# A minibinder against a DUF4276 family protein

The target is a DUF4276 family protein from Gammaproteobacteria, or possibly one domain of it: MKWLVFLVEEQSMKAALDEVVPRLLEQENVIDEFYHQVLPHKGKTHLRDSIKNTLQNWGIPDSHFIILHDKDSADCLLLKQKIATLCVEAGHPKTLIRIPCHELESWFLGDLAAIDKAFGTHLQKLQNKRKFCDPDKLANAKEELKKYVHHYQQISGARAIAKQMSLTDNRSHSFKVFISGILKLLKETQL

The starting binder has 93 residues: NKLSKKEREKNANKQIKKIQKVVHKVERLDEDGEDIKVVLEILIKAAAGVEPDQFPAEELVKEVEKKAKSAFELIIWLFKSLVLNIYKKAEKQ

Modelled complex:
Amino acid sequence: MKWLVFLVEEQSMKAALDEVVPRLLEQENVIDEFYHQVLPHKGKTHLRDSIKNTLQNWGIPDSHFIILHDKDSADCLLLKQKIATLCVEAGHPKTLIRIPCHELESWFLGDLAAIDKAFGTHLQKLQNKRKFCDPDKLANAKEELKKYVHHYQQISGARAIAKQMSLTDNRSHSFKVFISGILKLLKETQL
Amino acid sequence: NKLSKKEREKNANKQIKKIQKVVHKVERLDEDGEDIKVVLEILIKAAAGVEPDQFPAEELVKEVEKKAKSAFELIIWLFKSLVLNIYKKAEKQ
Repeated sequence: MKWLVFLVEEQSMKAALDEVVPRLLEQENVIDEFYHQVLPHKGKTHLRDSIKNTLQNWGIPDSHFIILHDKDSADCLLLKQKIATLCVEAGHPKTLIRIPCHELESWFLGDLAAIDKAFGTHLQKLQNKRKFCDPDKLANAKEELKKYVHHYQQISGARAIAKQMSLTDNRSHSFKVFISGILKLLKETQL
Repeated sequence: NKLSKKEREKNANKQIKKIQKVVHKVERLDEDGEDIKVVLEILIKAAAGVEPDQFPAEELVKEVEKKAKSAFELIIWLFKSLVLNIYKKAEKQ
């Protein structure tokens, strides 16, 4: 059995991944070959400060690490390189690093049908609006989501939408890159 | 040594899957504001089904309550400890 261990910036990312990851493993017919665990943090600084210690002290064999870190503006490449250096120093140079653009709610706005199923809304008719054609360009995706779902709570809402999200049809490029990265990891570890 | 290595590994994986489901349930209860003692009792009962000699409930709860800064840290620490003990037993003859 192999382990997928996600280090994520906040509790809402854990809530979403705890729904998405098992569904992805089931889609790929490998649910019985992989375990997953998601380790949430108290923001970007706590996540970065925890990487080295967490990776060095995890201890479970056949563990593969994935780090999910929000974008910190225009220096994504430098941010990714800094995180990769910490992973190399921790003895895990193959750690997957993924960056939602600009925040987790961009992934949710990439699938308005999933939001409708989760909240009983009628947002699908807005899918051709400019802002929903490329949700990764929204600087304030969470605030945008709250305009249409007034009772949206970050943790429970993330879970509810993630239960409904398509794994293959999402307008968020950063979500597609995340899924593609996990799929590649699954194939490479099935030796 | 009544079971083959392959059978022991298969049994270990089944146990870990069961524990993972309990951990998921316990993480949800903790998120909903359930008392940490209730959360830990559920997880420790699952541990006792796997490693009854190694996880005396009351001493473990006391020690973990002193060391952990959050219920989530306790849950993960216990889960890791259970997984590692299951692997150790599966490797023994």

The binder meets the target with two helices. Helix 1 runs from the target's M1, W3 and Y35 toward its charged K14, D18 and R159. Helix 4 covers a largely nonpolar surface formed by the target's W3, L39, P40, W58, I60 and P61. All structures and effects on binding here are a prediction model's estimates, presumably reasonable but never measured.

Trial 1. The change is K to R at position 17 of the binder, in helix 1, where the lysine rests against the target's Y35. Predicted binding is stronger, and the variant becomes the parent sequence, on which further changes are made. The arginine keeps the Y35 contact and adds a salt bridge to the target's D32, probably because its longer side chain reaches the carboxylate more easily.

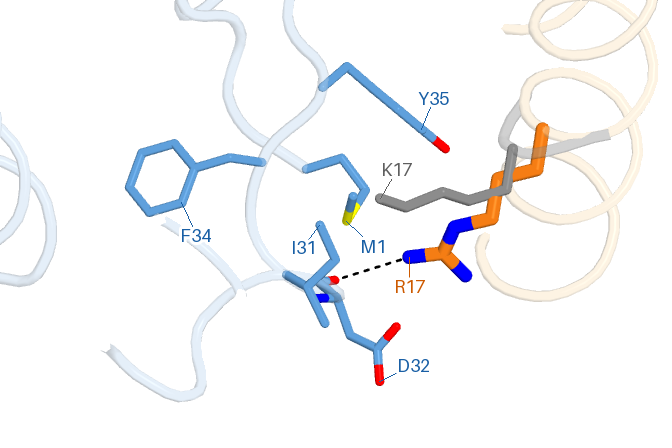
K to R at position 17, with the old side chain gray, the new one orange, and target residues M1, I31, D32, F34 and Y35 blue. Throughout, dashed lines are the polar contacts of just the one model drawn; some don't hold up in repeat predictions, and the text doesn't count them.

Trial 2. R to P at position 28 is paired with Y to E at position 87. In helix 1, R28 lies against the target's like-charged R159; in helix 4, Y87 hydrogen-bonds to the target's W3 and touches P61. The pair is predicted to destabilize the complex greatly and is dropped. No reliable binding geometry emerges. Proline may disrupt the helix, and glutamate may be a poor substitute for a packed ring.

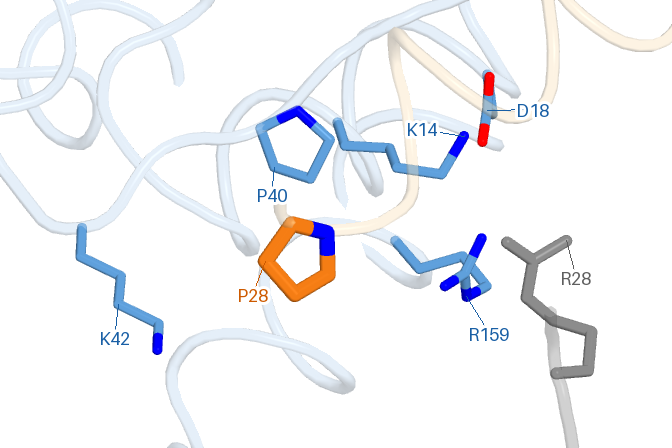
R to P at position 28, overlaid on the parent pose, with target K14, D18, P40, K42 and R159.

Trial 3. Helix 1 receives I to V at position 16 and E to K at position 27. I16 touches the target's W3 and Y35, while E27 forms a salt bridge with its K14, close to D18. Predicted binding is far weaker, so the parent sequence stays. The new contacts are uncertain, but lysine could repel K14, and the smaller valine could loosen packing against the rings.

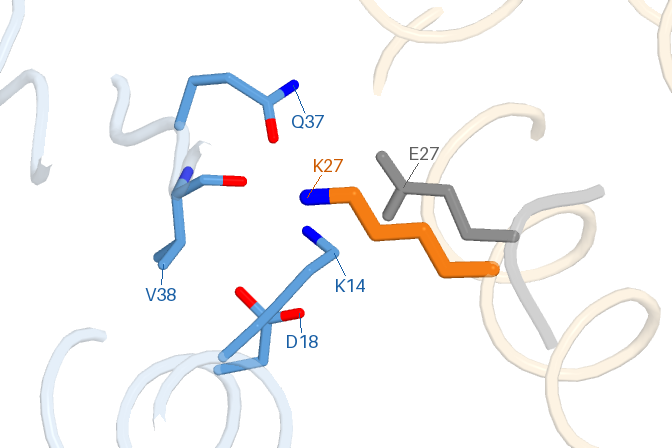
E to K at position 27, overlaid on the parent pose, with target K14, D18, Q37 and V38.

Trial 4. The changes are E to Y at position 27, which pairs with the target's K14, and Y to W at position 87, which meets its W3 and P61. The variant is predicted to bind much more weakly and is set aside. It cannot be placed with confidence. Losing either the carboxylate or the hydrogen-bonding hydroxyl could be responsible.

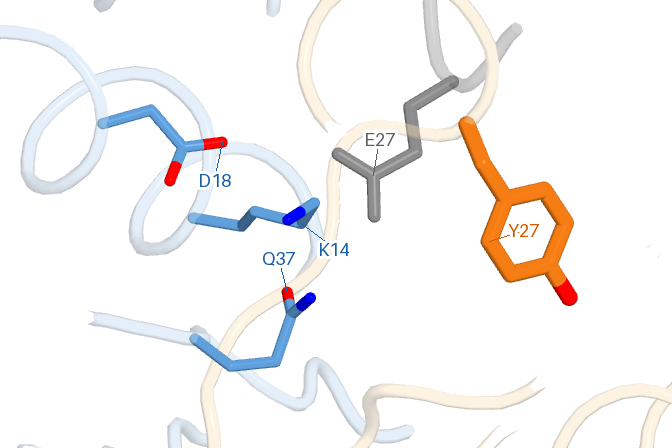
E to Y at position 27, overlaid on the parent pose, with target K14, D18 and Q37.

Trial 5. N to Y at position 13 accompanies R to D at position 28. N13, in helix 1, touches the target's M1 and hydrogen-bonds to Y35; R28 adjoins the target's R159. Predicted binding is much weaker, and neither change is kept. The model finds no dependable arrangement. Aspartate should suit R159 electrostatically, so the cost may come from tyrosine's bulk or the loss of arginine's packing.

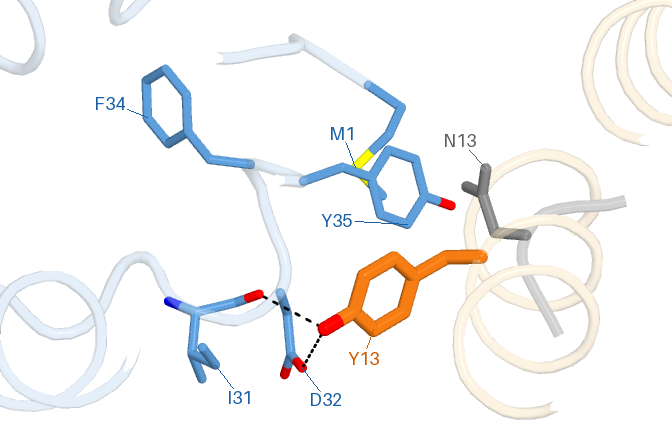
N to Y at position 13, with target M1, I31, D32, F34 and Y35.

Trial 6. This trial makes E to Y at position 27 and E to F at position 31. These helix 1 glutamates pair with the target's K14 and R159, respectively, and E31 also touches its I155. The changes are predicted to destabilize the complex severely and are discarded. Although the geometry is unresolved, a likely reason is that neutral rings cannot replace the salt bridges.

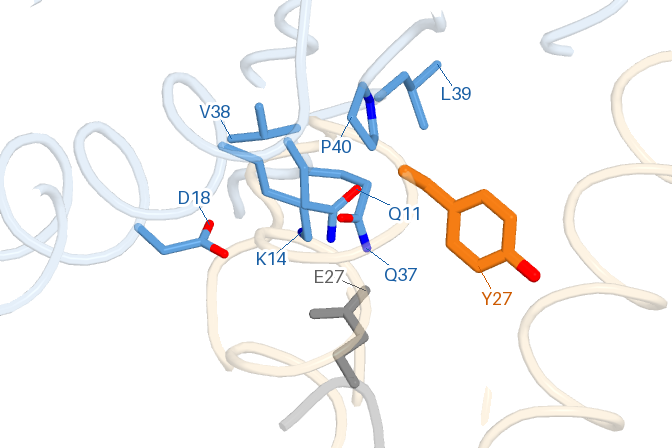
E to Y at position 27, overlaid on the parent pose, with target Q11, K14, D18, Q37, V38, L39 and P40.

Trial 7. Helix 4 takes F to Y at position 79 and V to L at position 83. Both original residues lean on the target's W3, and V83 also meets its I60. Far weaker predicted binding leaves the parent sequence in place. No trustworthy contacts can be read, but the packing around W3 may have little room for an added hydroxyl or a longer side chain.

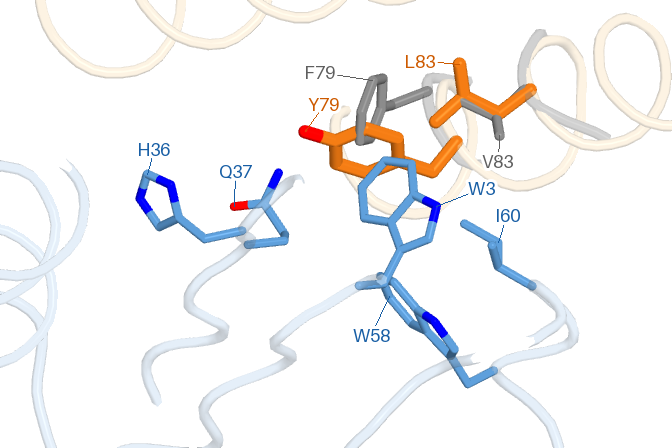
F to Y at position 79 and V to L at position 83, overlaid on the parent pose, with target W3, H36, Q37, W58 and I60.

Trial 8. N to H at position 13 comes with Q to L at position 20, both in helix 1. N13 contacts the target's M1 and Y35; Q20 touches Y35 and hydrogen-bonds to the target backbone at H36. The variant is predicted to bind more tightly and becomes the parent sequence. H13 preserves the hydrogen bonding to Y35 and now packs against it too, while L20 lies on W3 and Y35. Elsewhere, binder F79 gains contact with the target's W58, and binder R17 loses its packing on Y35. Better coverage of the aromatic patch plausibly outweighs the lost H36 bond, though neither change can be credited alone.

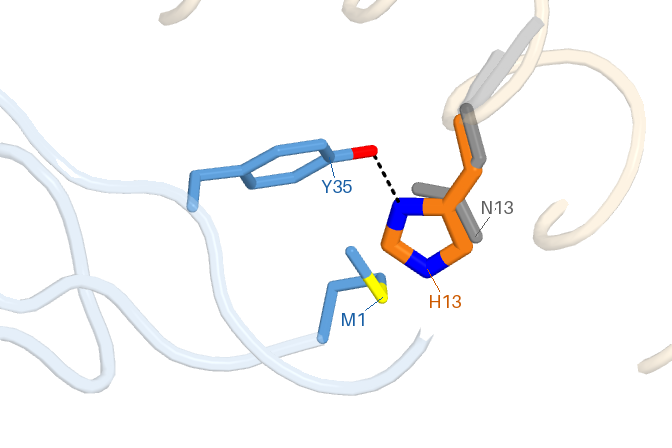
N to H at position 13, with target M1 and Y35.

Trial 9. The changes are H to Y at position 13, beside the target's M1 and Y35, and R to Y at position 28, beside its R159. They are predicted to destabilize the complex strongly and are not retained. The binder's placement is uncertain. As in trial 5, tyrosine may be too large for position 13, but both trials also remove R28.

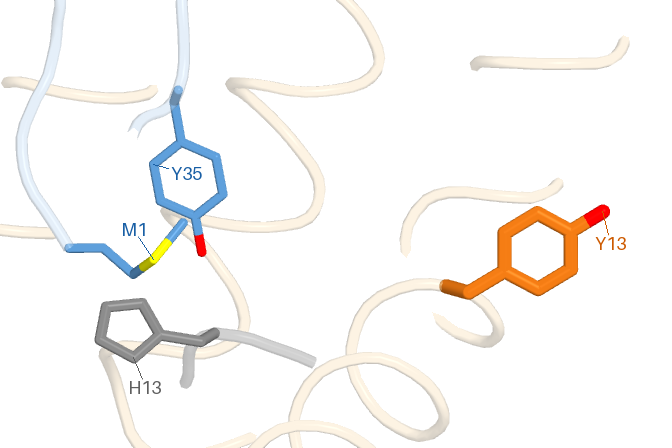
H to Y at position 13, overlaid on the parent pose, with target M1 and Y35.

Trial 10. H to R at position 24 joins K to R at position 80. H24, in helix 1, has no persistent target contact; K80, in helix 4, touches the target's W58 and hydrogen-bonds to the N57 backbone. Predicted binding is stronger, and both changes carry forward. Despite the target's nearby K14, R24 hydrogen-bonds to its H36 and Q37, including the H36 backbone. R80 bonds to the backbone of both N57 and W58 and lies against W58 and I60. Binder E27 also gains a hydrogen bond to Q37. Arginine's reach and multiple donors probably suit these exposed acceptors.

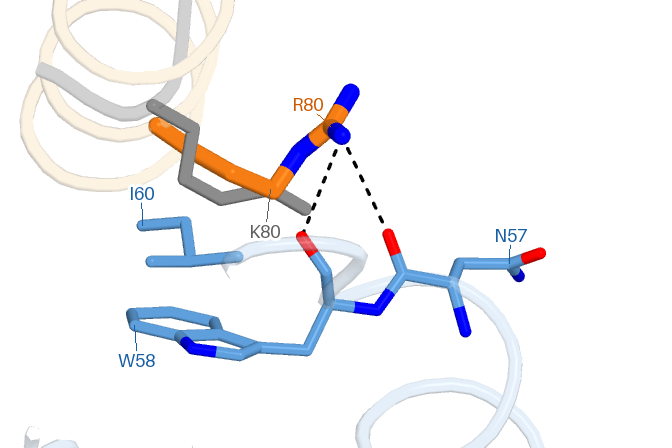
K to R at position 80, with target N57, W58 and I60.

Trial 11. R to K at position 28 is combined with V to R at position 83. R28 neighbors the target's R159, and V83 sits against its W3 and I60. The variant is predicted to bind far more weakly, and the parent sequence stands. No clear pose is found. A long, charged residue in a nonpolar contact is a plausible cause, although the milder change at 28 may contribute.

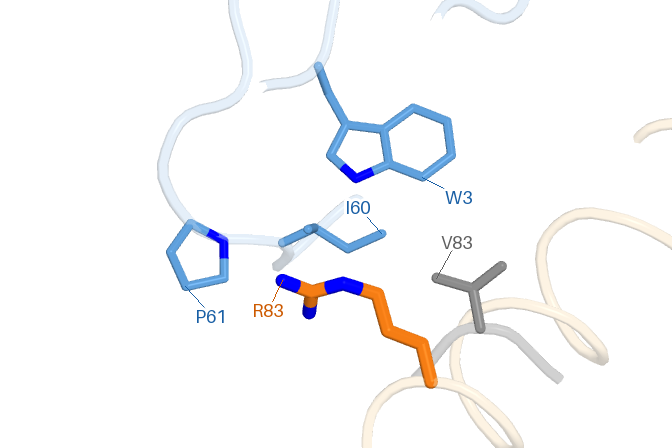
V to R at position 83, with target W3, I60 and P61.

Trial 12. The binder receives E to K at position 27 and V to M at position 83. E27 engages the target's K14 and Q37, and V83 its W3 and I60. Predicted binding is much weaker, so both are dropped. The interface cannot be modelled reliably. Charge reversal beside K14 or crowding beside W3 would each fit the earlier trials.

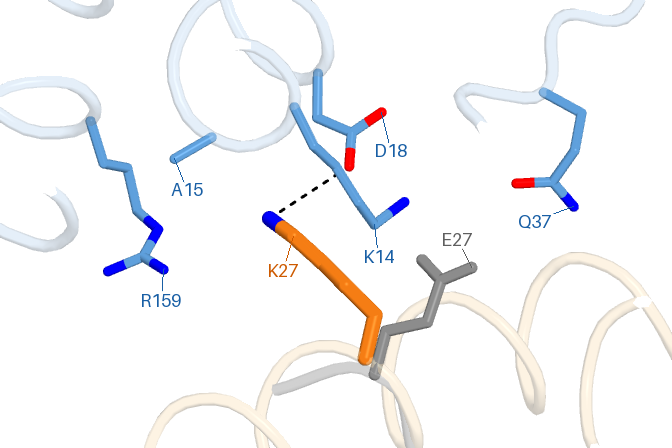
E to K at position 27, with target K14, A15, D18, Q37 and R159.

Trial 13. Neighbors in helix 4 change together, F to Q at position 72 and E to H at position 73. F72 touches the target's P40, whereas E73 has no regular partner on the target. The pair is predicted to stabilize the complex and enters the parent sequence. Q72 still meets P40 and hydrogen-bonds to the target's Q11; H73 bonds to the P40 backbone and rests on the target's H41. Binder W77 gains contact with target L39, while binder F79 and Y87 lose target Q37 and I60, respectively. This edge of the site appears to reward polar groups that can also pack.

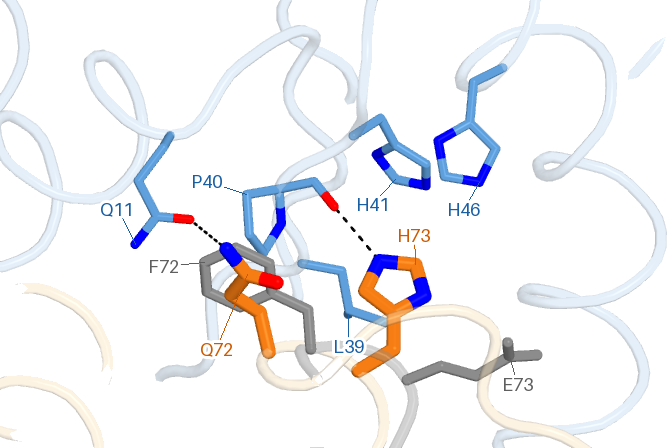
F to Q at position 72 and E to H at position 73, with target Q11, L39, P40, H41 and H46.

Trial 14. E to D at position 51 and F to K at position 55 alter binder loop residues with no lasting target contact. Predicted binding is stronger, and both are kept. Neither new residue engages the target. Binder Y87 regains the target's I60 and binder L20 loses its contact with Y35, but the contacts do not explain the gain.

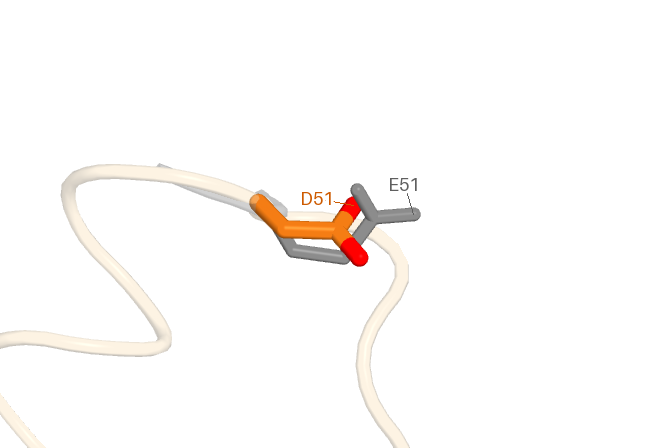
E to D at position 51, with no target residue close enough to draw.

Trial 15. The changes are S to T at position 4, in a loop, and G to K at position 49, in helix 2; neither original residue consistently touches the target. Predicted binding is essentially unchanged, and the parent sequence is retained. The replacements also stay clear of the interface, which probably accounts for the lack of effect.

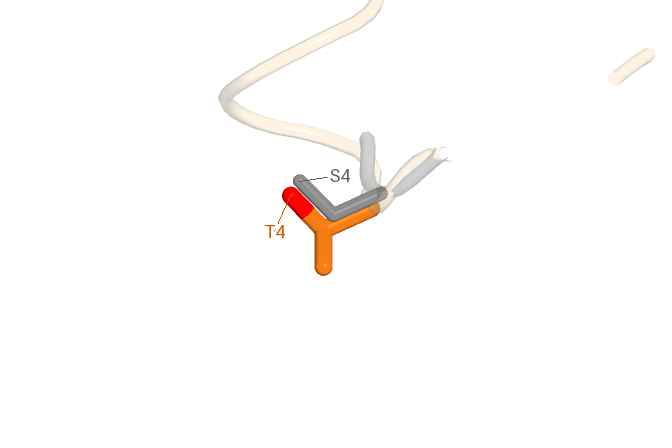
S to T at position 4, with no target residue close enough to draw.

Trial 16. R to K at position 24 is tried with F to I at position 79. R24 hydrogen-bonds to the target's H36 and Q37, and F79 lies against its W3. The variant is predicted to bind more weakly and is not kept. K24 holds no steady contact, and I79 meets Q37 instead of W3. Binder L20, K67 and Q72 gain contacts with target Y35, N53 and H41, respectively, but these apparently cannot offset the lost hydrogen bonds and ring packing.

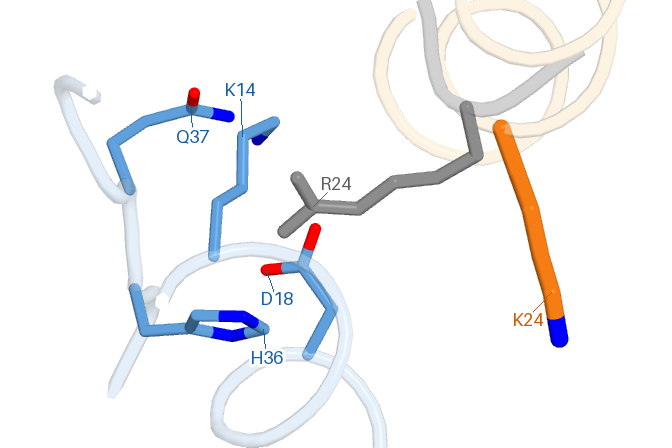
R to K at position 24, with target K14, D18, H36 and Q37.

Trial 17. F to L at position 79 accompanies R to K at position 80. F79 touches the target's W3, while R80 bonds to its backbone at N57 and W58. The changes are predicted to destabilize the complex, and the parent sequence stays. L79 trades W3 for the target's Q37, and K80 loses the W58 hydrogen bond. In helix 1, I16 and L20 gain packing on the aromatic patch as R17 loses it. The resemblance to trial 16 suggests that the ring at 79 matters, though each trial also removes an arginine.

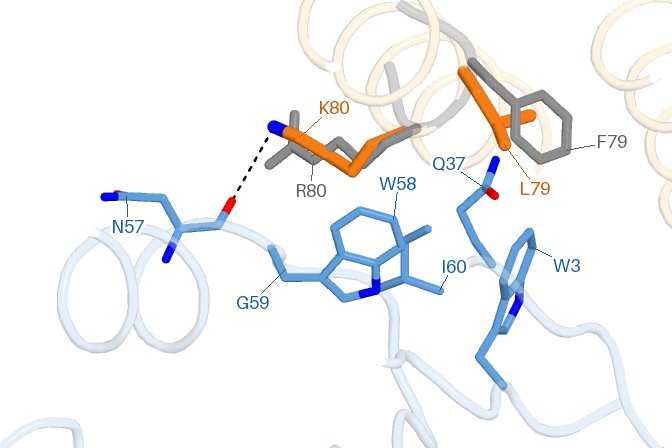
R to K at position 80 and F to L at position 79, with target W3, Q37, N57, W58, G59 and I60.

The best design comes from trial 14 and is predicted to bind far more tightly than the starting binder, with a confidently modelled interface. It carries H13, R17, L20, R24, D51, K55, Q72, H73 and R80: NKLSKKEREKNAHKQIRKILKVVRKVERLDEDGEDIKVVLEILIKAAAGVDPDQKPAEELVKEVEKKAKSAQHLIIWLFRSLVLNIYKKAEKQ

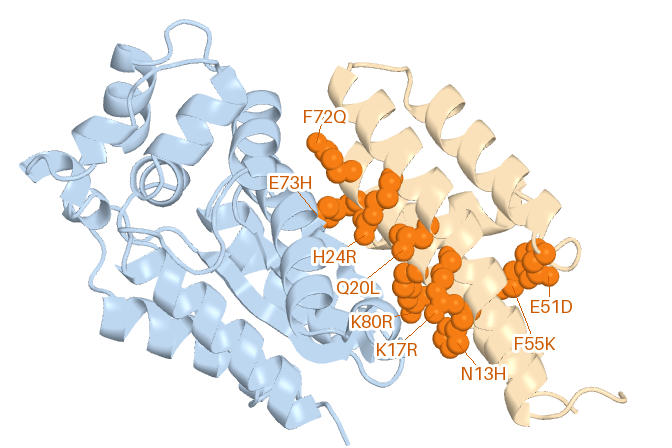
The whole final complex, with the target pale blue, the binder pale orange, and side chains that differ from the start as orange spheres.

The predictions favor a nonpolar center bordered by hydrogen bonds and salt bridges. On binder helix 4, I76, W77, F79, V83, L84 and Y87 cover the surface around the target's W3, L39, W58 and I60, with phenylalanine at 79, a small valine at 83 and tyrosine at 87 preferred among the combinations tried. Arginine at 80 reaches the target backbone at N57 and W58, and polar residues at 72 and 73 suit its Q11, P40 and H41.

On helix 1, the predictions favor histidine at 13, isoleucine at 16 and arginine at 17 around the target's Y35, arginine at 24 for its H36 and Q37, and glutamates at 27 and 31 opposite its K14 and R159. They disfavor variants that remove those glutamates, enlarge residue 83, put tyrosine at 13, shorten R24 or R80 to lysine, or replace R28, despite its like-charged neighbor. Only the change at 17 is tested alone, so the other preferences are inferred from paired changes and modelled contacts.